The target is an HTH merR-type domain-containing protein.

Target sequence: MTIAEVSRKYNLSADTLRYYERIGLIPTVHRSKSGIRDYTVEDCAWVEFAKCMRGAGIQVEALIEYVSLFQQGEDTTEARKQILIEQRELLLERMEEMRQTLERLNSKIDRYEQTVAVAEQKLRRE

Starting binder sequence: MTREELEDLLEEVSVANFKGNKAFLKKLEKKGIITEKERWQLLDDAIQATEDTNDAILKAFDAANQ

This is the structural model for those sequences.
Amino acid sequence: MTIAEVSRKYNLSADTLRYYERIGLIPTVHRSKSGIRDYTVEDCAWVEFAKCMRGAGIQVEALIEYVSLFQQGEDTTEARKQILIEQRELLLERMEEMRQTLERLNSKIDRYEQTVAVAEQKLRRE
Amino acid sequence: MTREELEDLLEEVSVANFKGNKAFLKKLEKKGIITEKERWQLLDDAIQATEDTNDAILKAFDAANQ
């Protein structure tokens, strides 16, 4: 796929895709014989992964290290696994914080629904 | 200046800014001014700002050169 096609598919500008490659959020992208970026299925999977993980609030520095280790090869498999384990633990902490916030919000909504139901009940008897 | 020349310039500036922002934020964390969580969030914010700025510059360039 061309950079323009990938840009449209993932809603990331072409300059953003080049930037991600340069700072190491995605691995080096395959080039055609003419030197033009030619994204493979794997290159596109990395674009999606980087976008998804950034949107989920995964540490950018952890993503960059993960990509760097991936490019170094199989000797880094355990190190890469440990990065993902650490990020999972941090994500679980964030999810618990969000769950607690949701509980507080649900409680406030329930109180309003009870108040409205009582008021509506009074109006219908009148 | 061609569009390609501008794209190459923005790429180099963007990479330099990324390295500078990363180093600066790391110093702030080491000094206890920001937390580790704040540091990575601010670095992500800086990356997003670079994306938005480059998009705006290229759009302006395209509009000026029709």

None of these binders has been made or tested; every structure and binding effect is a computed prediction.

Trial 1 makes the edit V15I in the binder's first helix, where Val15 rests against the target's Arg22. The variant is predicted to bind more weakly than the starting design, which remains the running best. It yields no reliable model of the complex, so the contacts cannot explain the cost of the extra carbon.

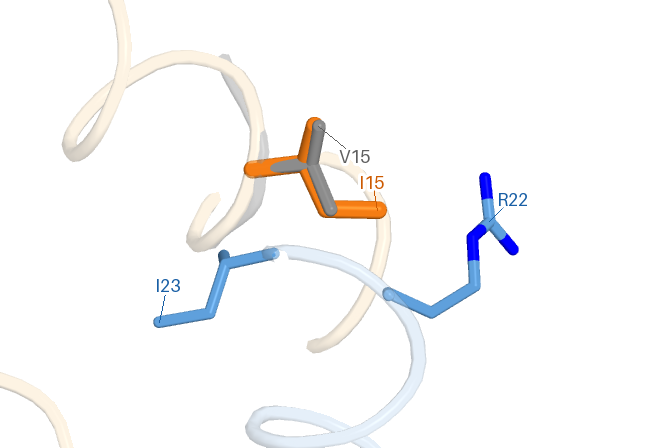
V15I beside target Arg22 and Ile23, with the old side chain gray, the new one orange and target residues blue. Each close-up shows one of several predicted models, with close polar atoms joined by dashes; the text counts only contacts that most of the models share.

Trial 2, F18N, replaces a first-helix ring that nestles among the target's Tyr19, Ile23 and Ile64. Under this edit, predicted affinity moves downward. The variant's placement is uncertain, but a small polar amide is probably a poor partner for this hydrophobic patch.

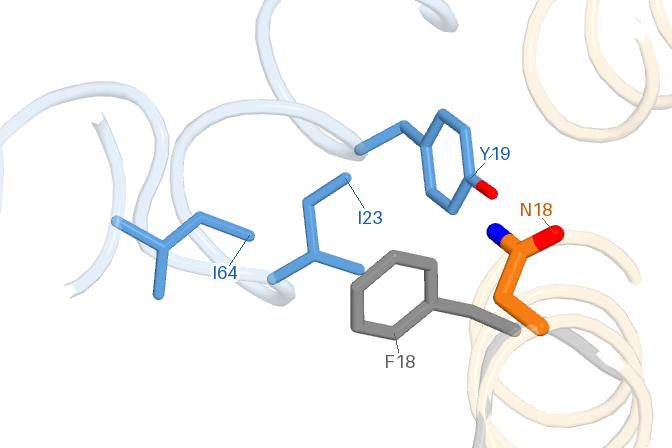
F18N laid onto the earlier design's pose, with target Tyr19, Ile23 and Ile64.

For trial 3, consider E51I in the second helix. Glu51 lies against the target's Thr16 and Tyr20, hydrogen-bonds to that tyrosine and forms a salt bridge with target Arg54. Relative to the running best, predicted affinity is greatly raised, and the edit is carried forward. Ile51 meets target Thr16 and Tyr19, and binder Trp40 gains contact with target Leu90. A partly buried carboxylate must shed water, and its polar bonds may not have repaid that cost here.

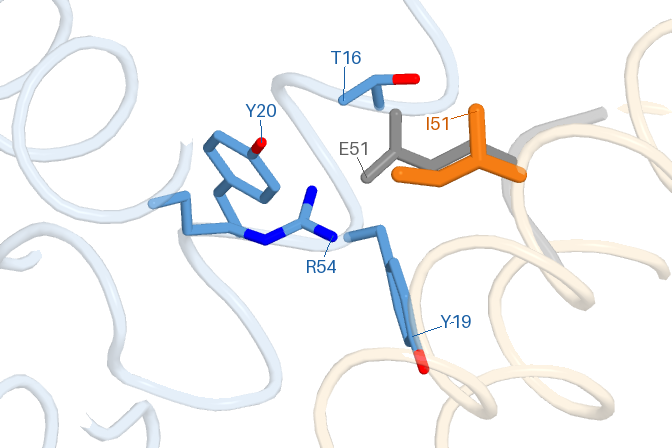
E51I with target Thr16, Tyr19, Tyr20 and Arg54.

Trial 4 pairs K22R in the first helix with L58N in the second. Lys22 touches the target's Glu61, and Leu58 its Asp15. The variant is expected to gain affinity, and both edits join the running best. Binder Arg22 adds a salt bridge to Glu61, Asn58 hydrogen-bonds to Asp15, and elsewhere binder Lys37 pairs with target Glu93. Both new side chains plausibly suit their acidic neighbors, but neither can be credited alone.

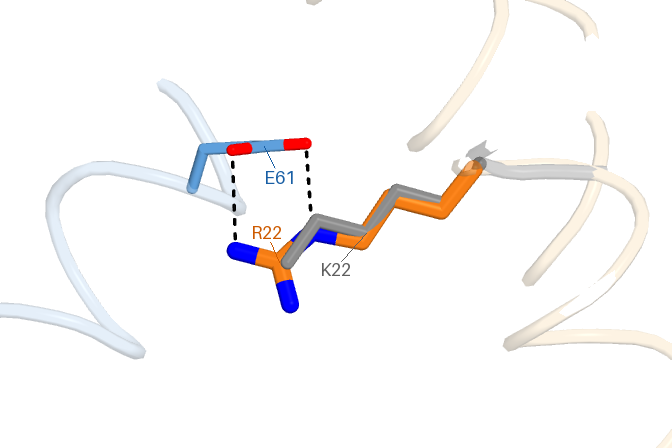
K22R with target Glu61.

Trial 5 applies R22N to the binder arginine that now pairs with target Glu61. Compared with the running best, this variant is modelled as the weaker binder. Asn22 only grazes Glu61, and binder Leu43 loses contact with it, although binder Lys26 picks up a salt bridge there. Positive charge at position 22 probably helps near this acid.

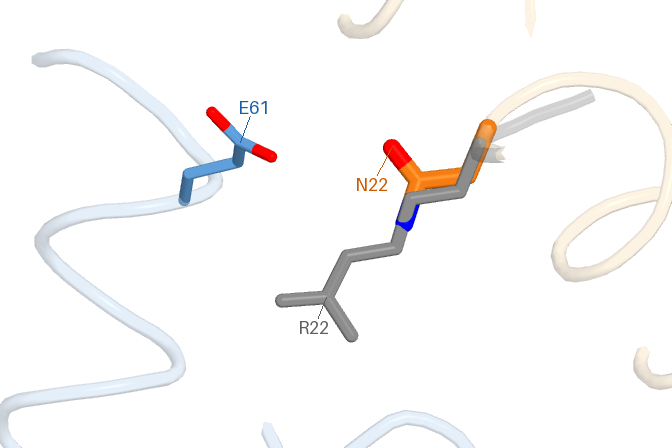
R22N with target Glu61.

Trial 6, F18Q, swaps out the ring that contacts target Tyr19, Ile23 and Ile64. Computed affinity moves sharply downward from the running best, and no dependable bound arrangement emerges. Glutamine reaches farther than asparagine, but its polar tip presumably suits the patch poorly too.

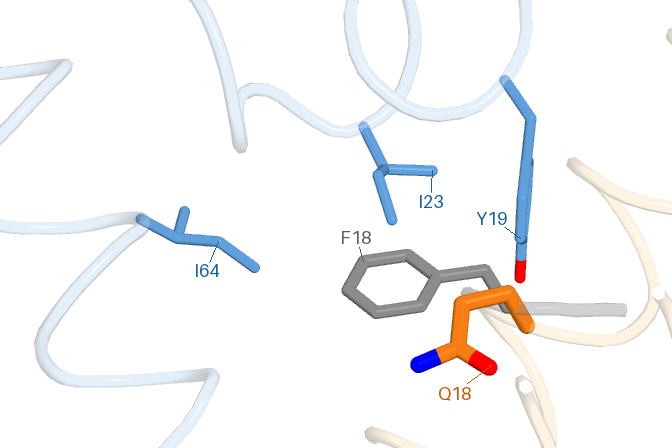
F18Q laid onto the earlier design's pose, with target Tyr19, Ile23 and Ile64.

In trial 7, consider T50L, at a second-helix threonine that leans on target Tyr19. Relative to the running best, predicted affinity is much lowered. The binder cannot be placed with confidence, so it is only an inference that leucine is too bulky beside the tyrosine.

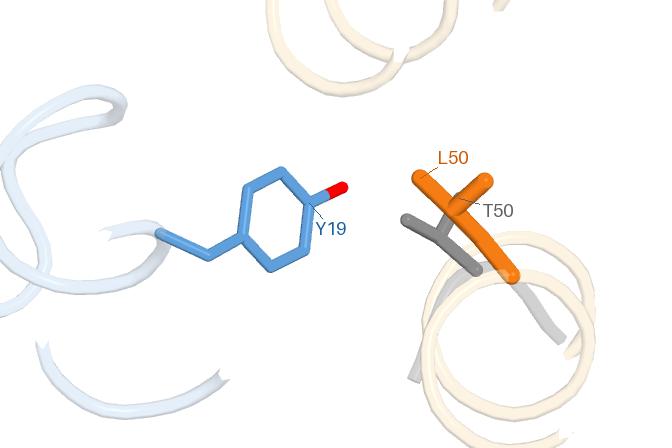
T50L laid onto the earlier design's pose, with target Tyr19.

Trial 8 repeats V15I on the present running best, where Val15 still meets target Arg22. The variant is expected to lose affinity. Ile15 keeps that contact, while the salt bridge from binder Lys37 to target Glu93 disappears. The larger side chain may nudge the binder out of position, though its own contacts show no clear cause.

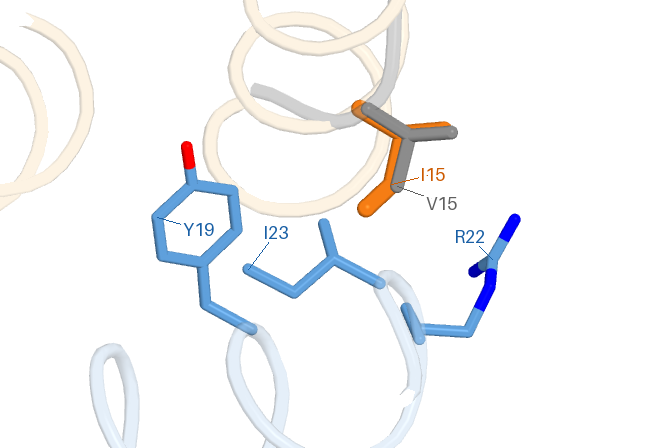
V15I with target Tyr19, Arg22 and Ile23.

Trial 9 combines Q48A and D55L in the second helix. Gln48 hydrogen-bonds to target Arg54, and Asp55 just brushes target Ser13. Built from the running best, this variant is predicted to be by far the weaker binder. Neither new residue holds a lasting contact, and packing is lost between binder Glu7, Ile47 and Ile51 and target Arg18, Ile23 and Thr16, respectively. The interface seems to loosen broadly, but the two edits' effects cannot be separated.

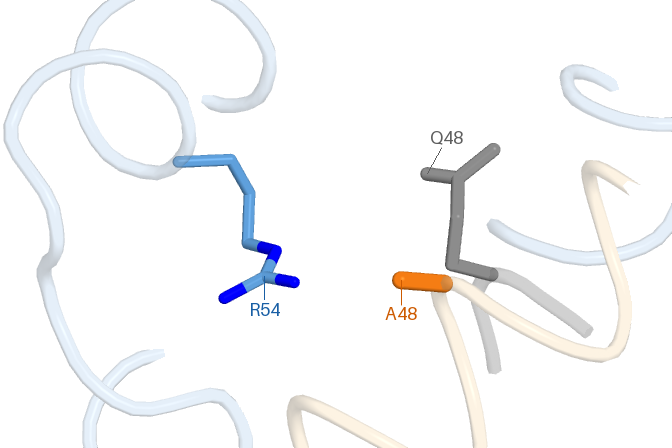
Q48A with target Arg54.

Trial 10, L10H, changes a first-helix leucine that scarcely reaches target Asp15. Under this edit, modelled affinity falls below that of the running best. His10 gains a hydrogen bond to Asp15, but binder Glu7 now sits near that same acid, and binder Lys37 parts from target Glu93. Repulsion and the lost salt bridge may outweigh the new bond.

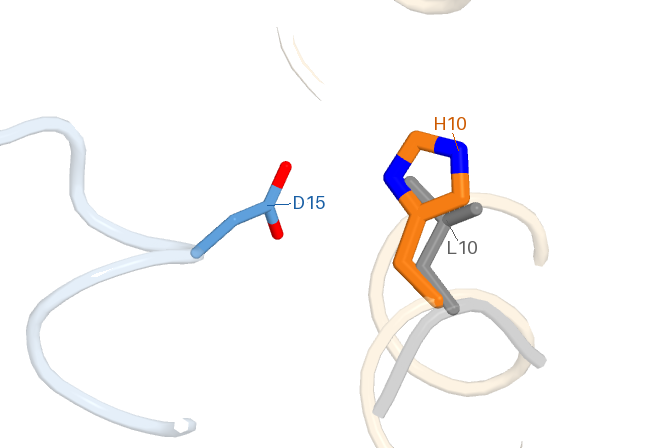
L10H with target Asp15.

For trial 11, take W40K with T50M, both in the second helix. Trp40 lies on target Gln59, and Thr50 on target Tyr19. Relative to the running best, computed affinity is greatly lowered. Both contacts survive and Lys40 also reaches target Glu61, but binder Arg22 lets go of Glu61 and binder Ile47 leaves target Ile23. Crowding at position 50 would agree with T50L, although W40K may contribute.

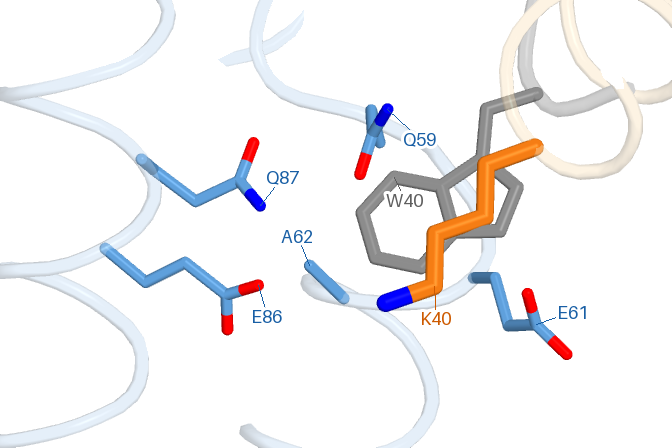
W40K with target Gln59, Glu61, Ala62, Glu86 and Gln87.

Trial 12 tries F18N on the current running best, whose Phe18 still sits among target Tyr19, Ile23 and Ile64. The variant is predicted to lose a great deal of affinity. Again there is no trustworthy complex, suggesting that the edits carried so far cannot make up for the missing ring.

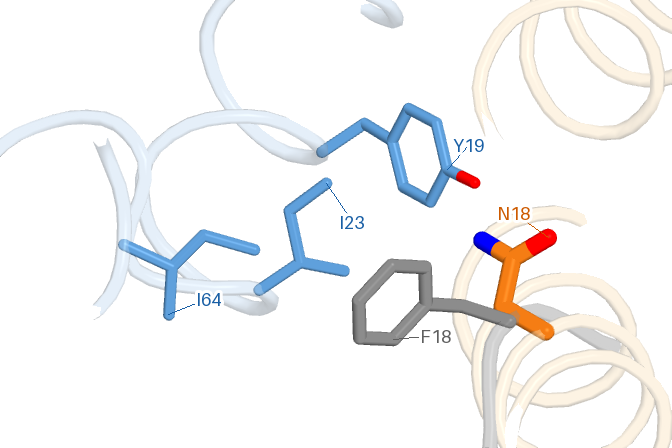
F18N laid onto the earlier design's pose, with target Tyr19, Ile23 and Ile64.

Trial 13 joins R22K to W40S. Binder Arg22 pairs with target Glu61, and Trp40 rests on target Gln59. The variant is predicted to bind about as strongly as the running best, which stays in place. Lys22 hardly contacts Glu61 but retains the positive charge, and Ser40 still touches Gln59. Unless the edits offset each other, neither the arginine itself nor the large indole ring seems essential.

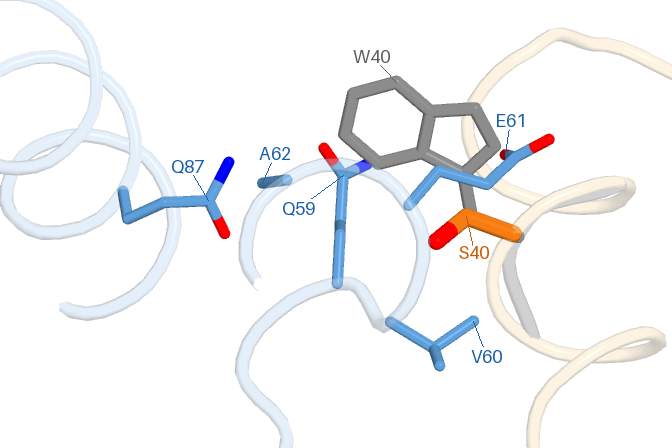
W40S with target Gln59, Val60, Glu61, Ala62 and Gln87.

Trial 14 makes E11G in the first helix. Glu11 lies along the target's Arg18 and Arg22 and forms a salt bridge with the latter. Predicted affinity drops far below the running best. Gly11 makes only glancing contact with target Arg22, and binder Glu12 and Lys37 lose their salt bridges to target Arg22 and Glu93, respectively. Removing an acid from this basic patch is a likely cause, and glycine may also destabilize the helix.

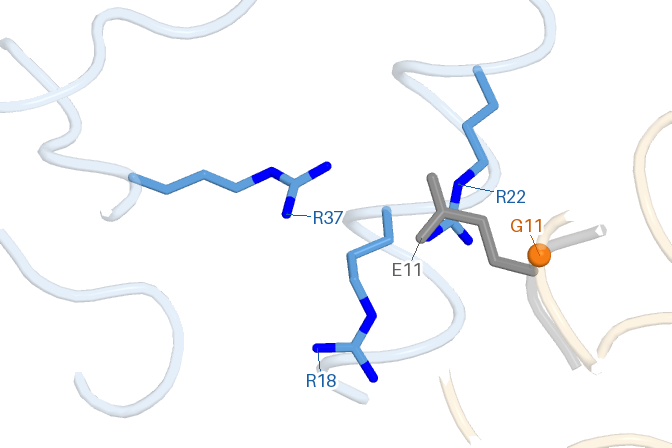
E11G with target Arg18, Arg22 and Arg37.

In trial 15, consider I47V, which trims a second-helix residue touching target Tyr19, Ile23 and Val60. Predicted affinity is raised, and the variant becomes the running best. Val47 keeps only the Val60 contact, and binder Gln48 loses its hydrogen bond to target Arg54. However, binder Glu11 gains a salt bridge to target Arg37, while binder Trp40 and Asp44 settle against target Ala62 and Gln59, respectively. The smaller side chain may let the binder seat itself better overall.

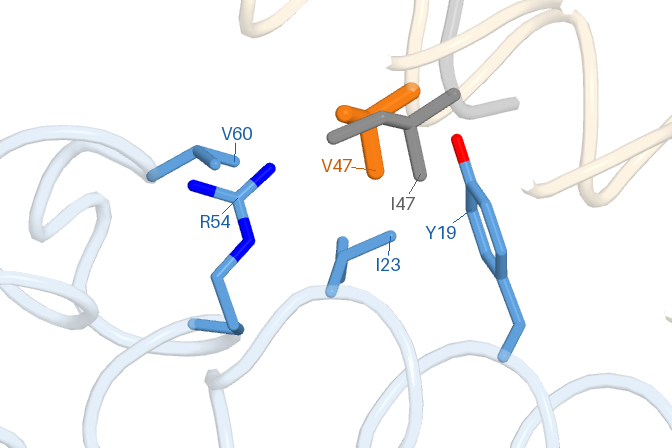
I47V with target Tyr19, Ile23, Arg54 and Val60.

Trial 16 combines F18K and N58L. Phe18 covers target Tyr19, Ile23 and Ile64, while Asn58 hydrogen-bonds to target Asp15. The variant is expected to lose much of the running best's affinity, and its bound position is unresolved. A charge in the hydrophobic patch is a plausible cause, but the change at position 58 may share the blame.

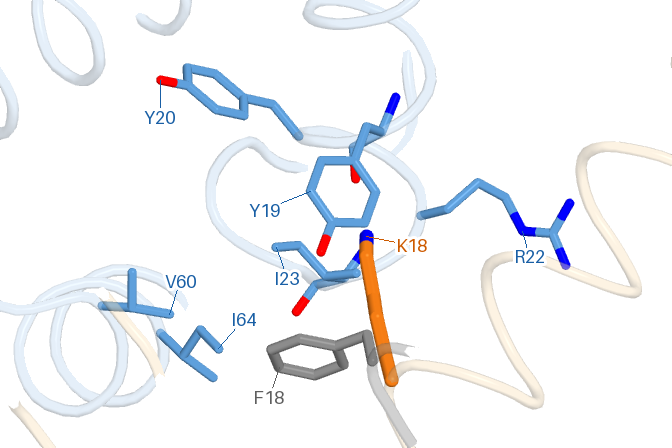
F18K laid onto the earlier design's pose, with target residues including Tyr19, Ile23, Val60 and Ile64.

Trial 17 pairs F18V, at the same hydrophobic patch, with L43F, at a second-helix leucine touching target Glu61. Against the running best, the variant is modelled as a far weaker binder. No convincing complex results. Valine may be too small for the patch, or phenylalanine too large at position 43, and this trial cannot tell which.

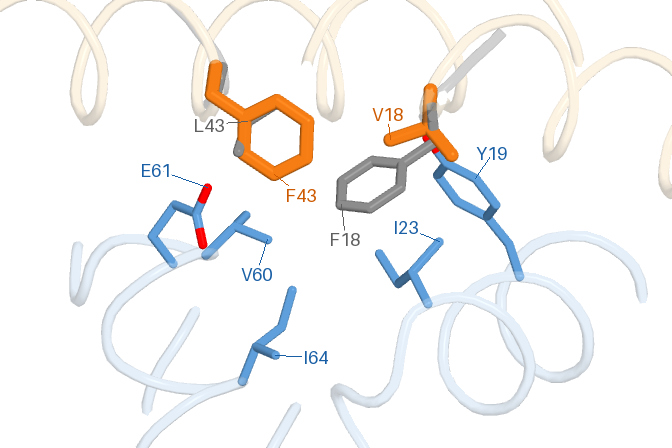
F18V and L43F with target Tyr19, Ile23, Val60, Glu61 and Ile64.

The best design overall is the trial 15 variant, carrying K22R, I47V, E51I and L58N. It has a confidently modelled interface and is predicted to bind far better than the start.

Its sequence: MTREELEDLLEEVSVANFKGNRAFLKKLEKKGIITEKERWQLLDDAVQATIDTNDAINKAFDAANQ

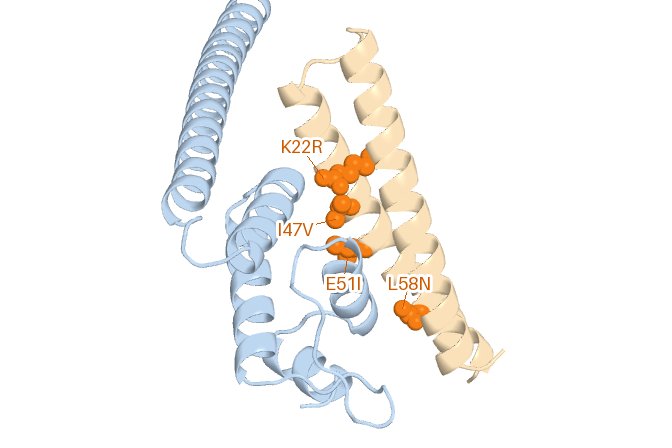
The whole final complex, with the target pale blue, the binder pale orange and side chains that differ from the start as orange spheres.

The predictions favor a binder with a closely fitted, largely nonpolar center. Phe18 covers the target's Tyr19, Ile23 and Ile64, a compact Val47 meets its Val60, and Thr50 and Ile51 lie against its Tyr19. Isoleucine is much preferred to glutamate at position 51, despite making no polar bonds.

Around that center, they favor complementary charges and hydrogen bonds: an acid at binder position 11 facing target Arg18, Arg22 and Arg37, and a positive side chain at binder position 22 near target Glu61. Asn58 beside target Asp15 looks suitable, and binder position 40 may tolerate a small residue, though both readings rest on paired edits.

They disfavor polar replacements for binder Phe18, larger side chains at positions 15 and 50, glycine at 11, histidine at 10, and Q48A together with D55L.